# Reading a Minibinder's Interface, Step by Step

The starting design is an 82-residue helical minibinder set against a DUF2849 domain-containing protein from Nitratireductor sp.

Target: MKTITANRLKDGAVVWLTTSGWETSISRAAVLSASDAVDAGLETAARALANREVVEVAAIDVTLDENRQPVPVRLRERIRAFGPTITADPQIAQSLVA

Starting binder: SLSPKEKHELIKRLAKEEARKVYEIAKKAKERGEPLSDLEVHAQVKEAIKNVLRGIGEPEDVDSDEGEMAKQYIMADYLANQ

Here is the predicted structure of the unmutated complex.
Amino acid sequence: MKTITANRLKDGAVVWLTTSGWETSISRAAVLSASDAVDAGLETAARALANREVVEVAAIDVTLDENRQPVPVRLRERIRAFGPTITADPQIAQSLVA
Amino acid sequence: SLSPKEKHELIKRLAKEEARKVYEIAKKAKERGEPLSDLEVHAQVKEAIKNVLRGIGEPEDVDSDEGEMAKQYIMADYLANQ
């Protein structure tokens, strides 16, 4: 499953492609499974890039959690979605105790 | 060597310093009547990310985990200076 992410050019904010445009919360992101749906999303993102609305467009791998919310597979994308502080708390605290 | 927590705090501190530098560059450009475009600010932020990565002894890979951390802290501090 994929979502499409970019950075909004005006302020650098991480944004996610939804059915109604770009939003700052991954919880609103369109979750894309079929290759034609991914291609259509990338075409929409390419237009936003050409219009200088966003930069650094990427389709990323996600899974759904127990609340049907998209969660990025890679740590880099989890940092994008949930903020850099996630690296400080759960994993670091566990590593330090162990 | 730095613990993960110490690395995180160093990234945050260096990102604050780099964001200040980007802000001063943008401010001076505006004072000269040649304000940076949004794309030019974006390019300055990429250089700032590389500077943070170098400062913590990591490869200058802006797409790394540390690169994304740096980017988010740089942008937050840059906007706060505005």

The binder's first helix touches the target's Thr85 and Thr87, and its second meets Leu9 and Glu56. Its third, with the preceding loop, lies along the target's Arg76, Ile79, Arg80 and Pro84. Every structure and binding effect here is computed, not measured. Each step mutates the parent, the best binder so far.

## 1. E68G and M75F

In the third helix, Glu68 forms salt bridges with the target's Arg76 and Arg80, while Met75 grazes its Asp11 and Gly12. Do these mutations reduce predicted binding?

Yes, sharply, and no reliable pose emerges. Glycine removes the charge pairing and may loosen the helix, though Phe75 could share the blame.

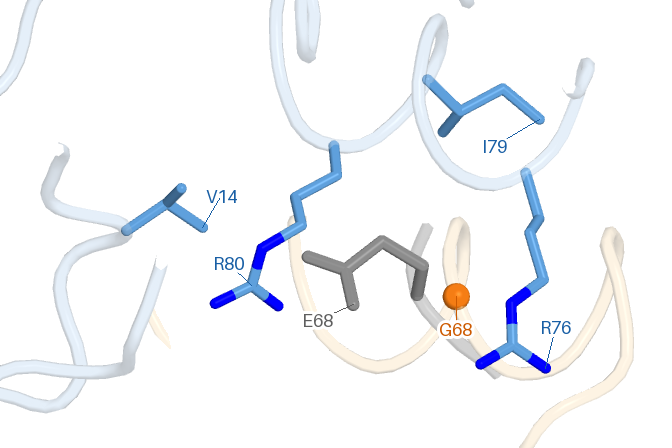
E68G beside the target's Arg76, Ile79 and Arg80, with the old side chain gray, the new orange and target residues blue. Throughout, dashed lines are the polar contacts of just the one model drawn; the discussion ignores those that don't recur across predictions.

## 2. D63T, S64Y and M69F

Loop residue Asp63 pairs with the target's Arg76, which Ser64 brushes. Met69 rests against the target's Ile79, Pro84 and Thr87. Could you say whether these mutations are favourable?

They are predicted to be very unfavourable. The binder's placement becomes uncertain, so any explanation is tentative: rigid rings may crowd a surface that suits flexible methionine.

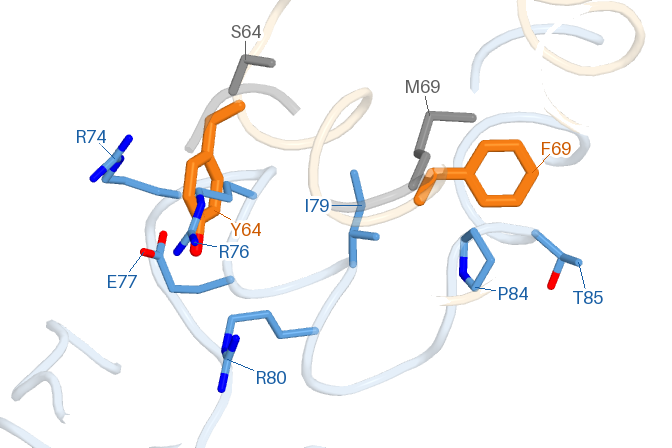
M69F and S64Y overlaid on the parent's pose, near the target's Arg76, Ile79 and Pro84.

## 3. H8N and V41I

His8, in the first helix, touches the target's Thr85 and hydrogen-bonds to Thr87. Val41 makes no lasting target contact. Does this variant lose affinity?

No, it gains predicted affinity and becomes the parent. Asn8 keeps the Thr87 bond, adds one to the target's Pro84 backbone and touches Ala88. Its compact amide probably fits better, although Ile41, still off the interface, may help indirectly.

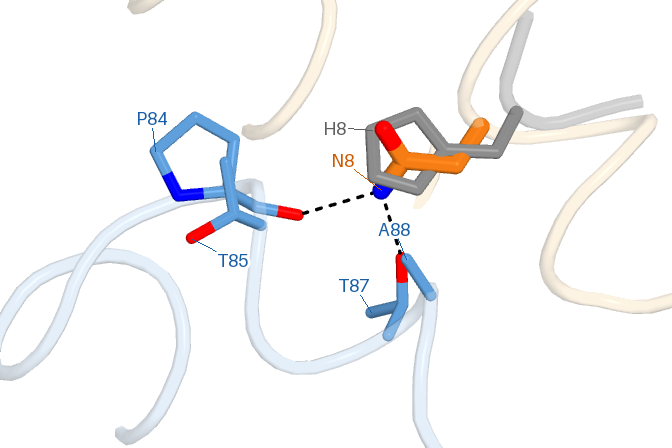
H8N beside the target's Pro84, Thr85, Thr87 and Ala88.

## 4. K46F and Q72V

Lys46, in the second helix, forms a salt bridge with the target's Glu56. Gln72, in the third, hydrogen-bonds to the target's Ile79 backbone. Do these mutations undermine what the parent does well?

Yes, severely in the prediction, which finds no dependable arrangement. Neither greasy side chain can supply those polar interactions, a likely cause.

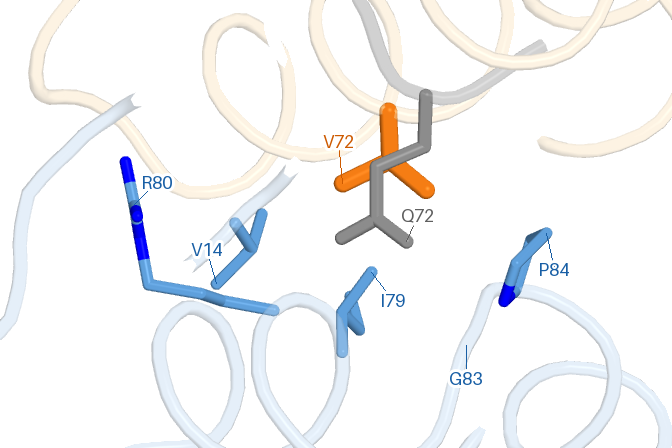
Q72V near the target's Ile79, Gly83 and Pro84.

## 5. S64D and D65G

Ser64 only skims the target's Arg76, but Asp65, early in the third helix, bonds to that arginine's backbone and touches Leu75. If built, would this variant beat the parent?

Probably not; it is predicted to fall far short. Asp64 finds no steady partner, Gly65 makes only glancing contact, and the binder's Asn8 and Lys46 lose interactions too. Asp65 may anchor the whole pose.

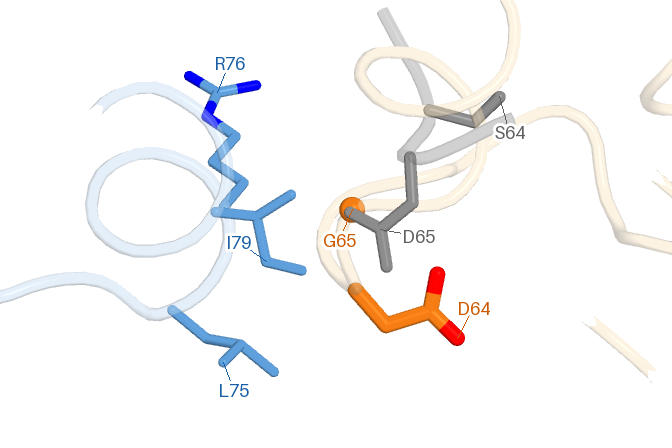
D65G and S64D near the target's Leu75, Arg76 and Ile79.

## 6. D38E and H42L

In the second helix, Asp38 touches the target's Leu9, while His42 meets its Val55 and hydrogen-bonds to Glu56. Do these mutations reduce predicted binding?

Yes, greatly. Glu38 extends to the target's Lys10, but Leu42 makes only faint contacts and cannot hydrogen-bond through its side chain. Losing the polar ring seems the likelier problem.

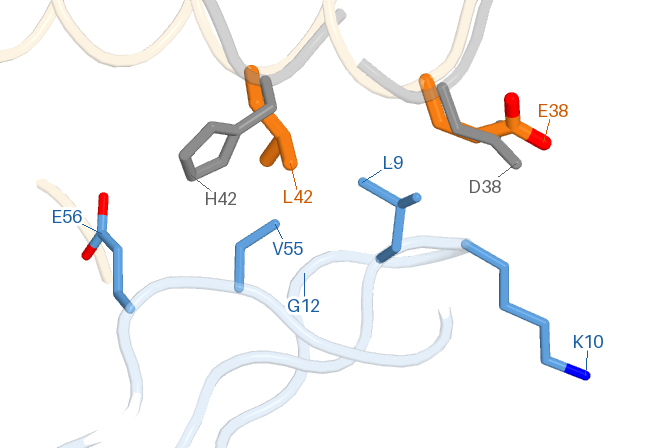
H42L and D38E near the target's Leu9, Lys10, Val55 and Glu56.

## 7. P4S, K71D and Y73D

Pro4 brushes the target's Thr87, Lys71 sits near its similarly charged Arg76 and Arg80, and Tyr73 covers its Pro84 and Thr85. Is this a favourable change?

No, it is computed to be highly unfavourable, with no trustworthy pose. Asp71 might ease repulsion from the arginines but could repel the target's Glu56, and Asp73 gives up aromatic packing.

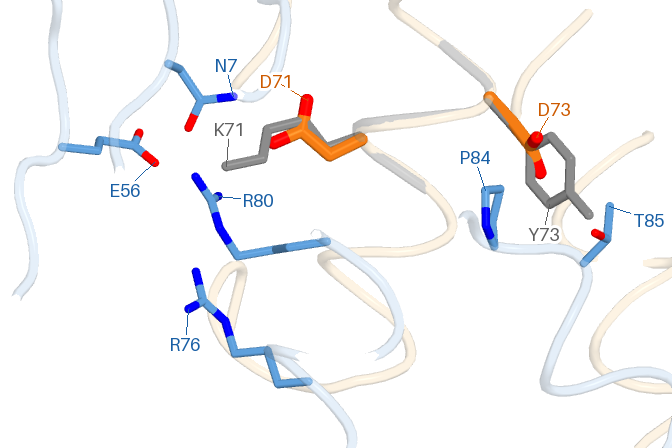
K71D and Y73D overlaid on the parent's pose, near the target's Glu56, Arg76, Arg80 and Pro84.

## 8. D38E and L79F

Asp38 lies against the target's Leu9, and Leu79, late in the third helix, just reaches its Asp11. Does this variant lose affinity?

No, predicted affinity rises, making it the parent. Glu38 stays on Leu9, while Phe79 spreads over the target's Lys10, Asp11 and Gly12. His42 trades its Glu56 bond for one to Leu9's backbone. Fuller coverage of this loop plausibly helps, though neither mutation is tested alone.

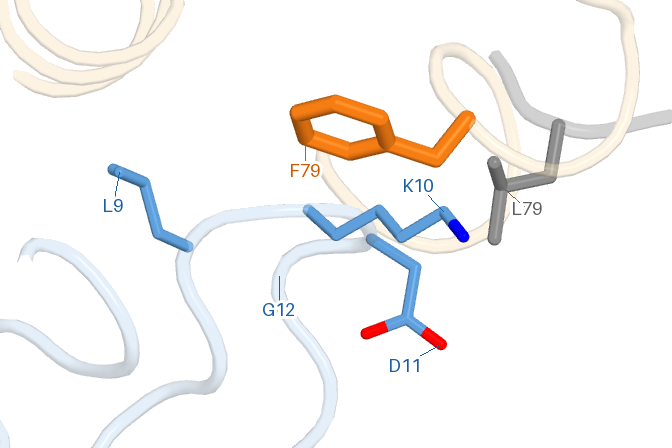
L79F beside the target's Leu9, Lys10, Asp11 and Gly12.

## 9. E38F, E68A and F79L

Glu38 and Phe79 contact the target's Leu9 to Gly12 stretch, while Glu68 pairs with its Arg76 and Arg80. Do these mutations undermine the parent's strengths?

Yes, predicted binding drops steeply and the pose is unresolved. Alanine favours helices, so this second setback at position 68 hints that the acid matters, though the accompanying mutations cloud the comparison.

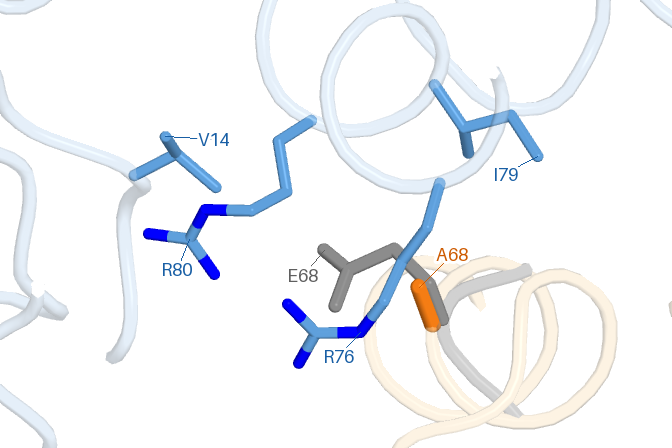
E68A overlaid on the parent's pose, near the target's Arg76, Ile79 and Arg80.

## 10. K5W, D63E and F79K

Lys5 grazes the target's Ala88, Asp63 pairs with its Arg76, and Phe79 covers its Lys10 to Gly12. Would this variant, once built, beat the parent?

Probably not; it is expected to trail far behind. Trp5 settles against Ala88 and Lys79 pairs with the target's Asp11, but Glu63 loses the Arg76 salt bridge. The new contacts apparently cannot replace that bridge and the ring's coverage.

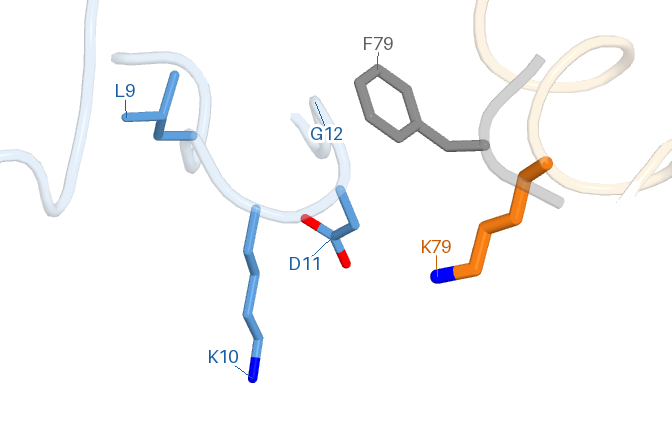
F79K beside the target's Lys10, Asp11 and Gly12.

## 11. N8H and F79L

Asn8 bonds to the target's Pro84 backbone and Thr87, while Phe79 lies across its Lys10 to Gly12. Does restoring both original residues reduce predicted binding?

Yes, by a wide margin. His8 keeps the Thr87 bond but loses the backbone one, and Leu79 scarcely reaches the target's Asp11. Thinner contact at both sites probably contributes.

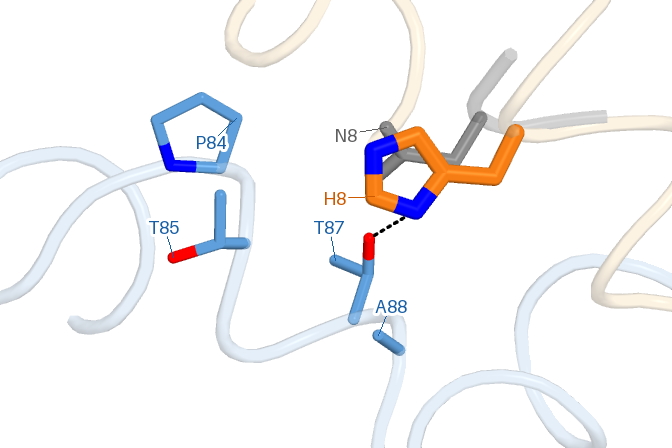
N8H beside the target's Pro84, Thr85, Thr87 and Ala88.

## 12. N8L and F79A

Again, Asn8 holds the target's Pro84 and Thr87, and Phe79 covers the loop around its Asp11. Might these nonpolar replacements be favourable?

No, they are predicted to be strongly unfavourable. Leu8 touches the target's Pro84 and Thr85 without hydrogen-bonding, and Ala79 has no stable contact. Leucine resembles asparagine in size, suggesting that filling the space is not enough.

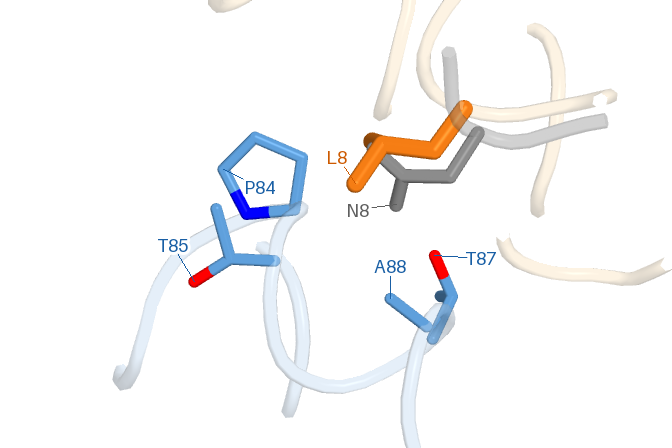
N8L beside the target's Pro84, Thr85 and Thr87.

## 13. P4I, L39F and Q72F

Pro4 touches the target's Pro90, Leu39 meets its Leu9 and Arg52, and Gln72 bonds to its Ile79 backbone. Does this variant lose affinity?

Yes, predicted affinity falls. Phe39 adds contact with the target's Val55 and Phe72 rests on its Gly83 and Pro84, while Ile4 merely brushes Thr87. The backbone bonds from positions 8 and 72 vanish, as does Glu68's bridge to the target's Arg76, probably outweighing the added packing.

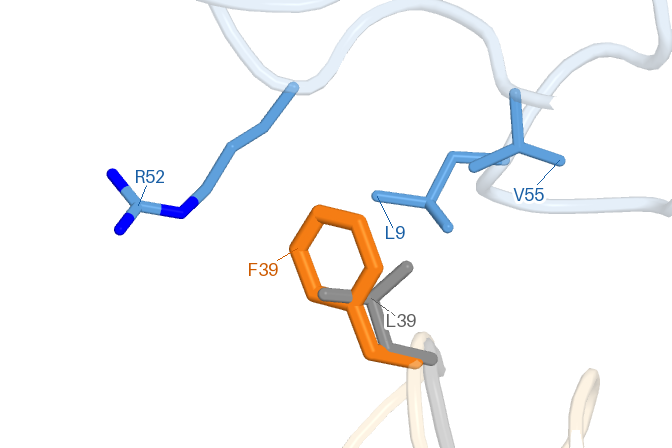
L39F near the target's Leu9, Arg52 and Val55.

## 14. N8W and Y73I

Asn8 hydrogen-bonds to the target's Pro84 and Thr87, and Tyr73 leans on that same proline. Do these mutations undermine the parent's hold?

Yes, the modelled binding weakens. Trp8 spans the target's Pro84, Thr85 and Ala88 but makes neither bond, and Ile73 falls out of steady contact. Either loss could be responsible.

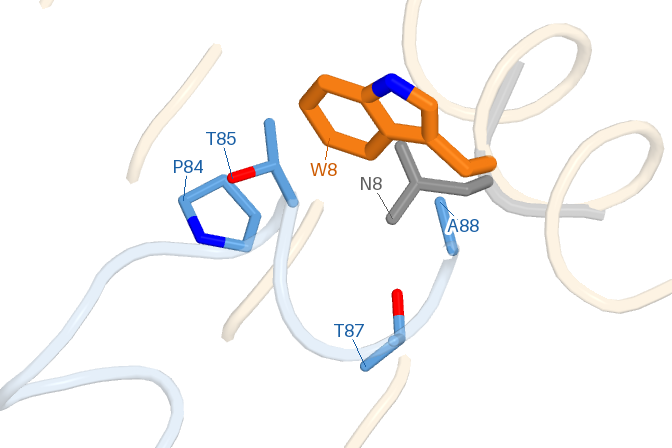
N8W beside the target's Pro84, Thr85 and Ala88.

## 15. D63N, M75W and F79L

Asp63 pairs with the target's Arg76, Met75 touches its Gly12, and Phe79 covers its Lys10 to Gly12. If made, would this variant beat the parent?

Most likely, yes: it is predicted to bind better and becomes the parent. Asn63 replaces the salt bridge with a hydrogen bond and keeps its backbone bond. Trp75 covers the target's Asp11 and Gly12, with Leu79 also against Asp11. Tryptophan may take over the lost ring's role, explaining why leucine is now tolerated.

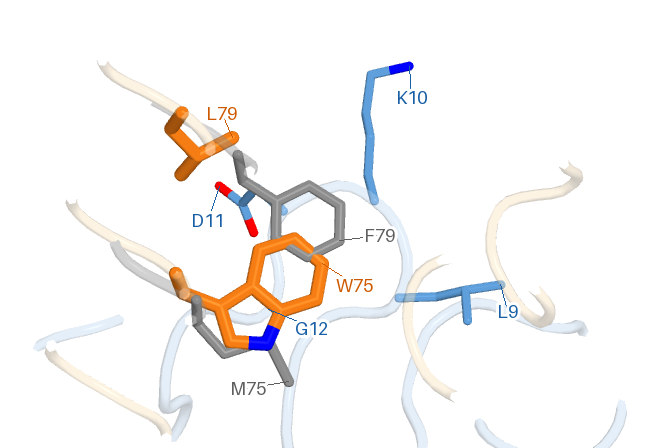
F79L and M75W beside the target's Lys10, Asp11 and Gly12.

## 16. N63E and Y73I

Asn63 hydrogen-bonds to the target's Arg76, and Tyr73 lies over its Pro84 and Thr85. Do these mutations reduce predicted binding?

Yes, considerably. Glu63 keeps the backbone bond but forms no salt bridge, perhaps being too long. Ile73 hardly reaches Pro84, and the binder's Asn8 loses its hydrogen bonds, suggesting that the tyrosine helps seat it.

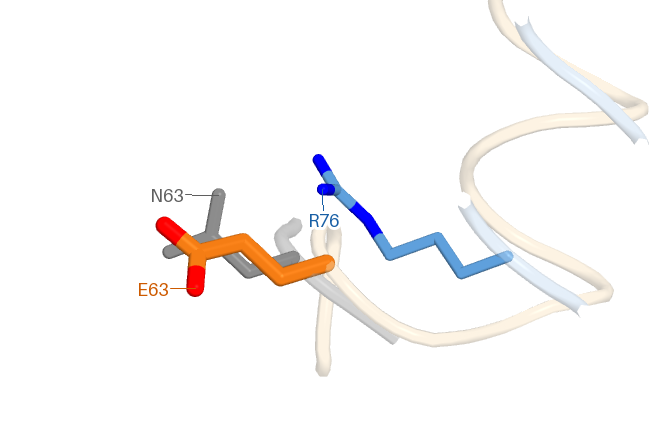
N63E beside the target's Arg76.

## What this target wants

The best design comes from step 15 and carries H8N, D38E, V41I, D63N and M75W, with Leu79 restored. Its interface is confidently modelled, and its predicted binding is far better than the start's.

Final binder: SLSPKEKNELIKRLAKEEARKVYEIAKKAKERGEPLSELEIHAQVKEAIKNVLRGIGEPEDVNSDEGEMAKQYIWADYLANQ

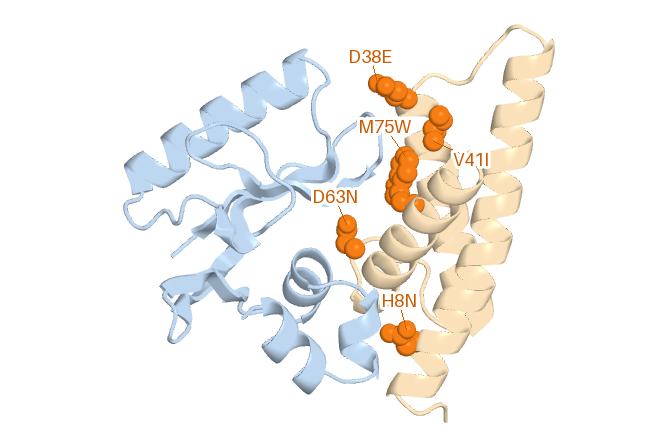
The final complex, target pale blue and binder pale orange, with side chains that differ from the start as orange spheres.

The predictions favour an acid at binder position 68 for the target's Arg76 and Arg80, supported by short polar residues at 63 and 65. Along the target's Ile79 to Ala88, they favour hydrogen-bonding amides at binder positions 8 and 72, with Met69 and Tyr73 for packing. The target's Leu9 to Gly12 loop suits the binder's His42 and a large ring at 75 or 79, while its Glu56 pairs with the binder's Lys46.

They disfavour trading these polar anchors for glycine or greasy side chains, lengthening position 63 to glutamate, and removing the ring at 73. Because the mutations come in groups, each single-position preference remains an inference.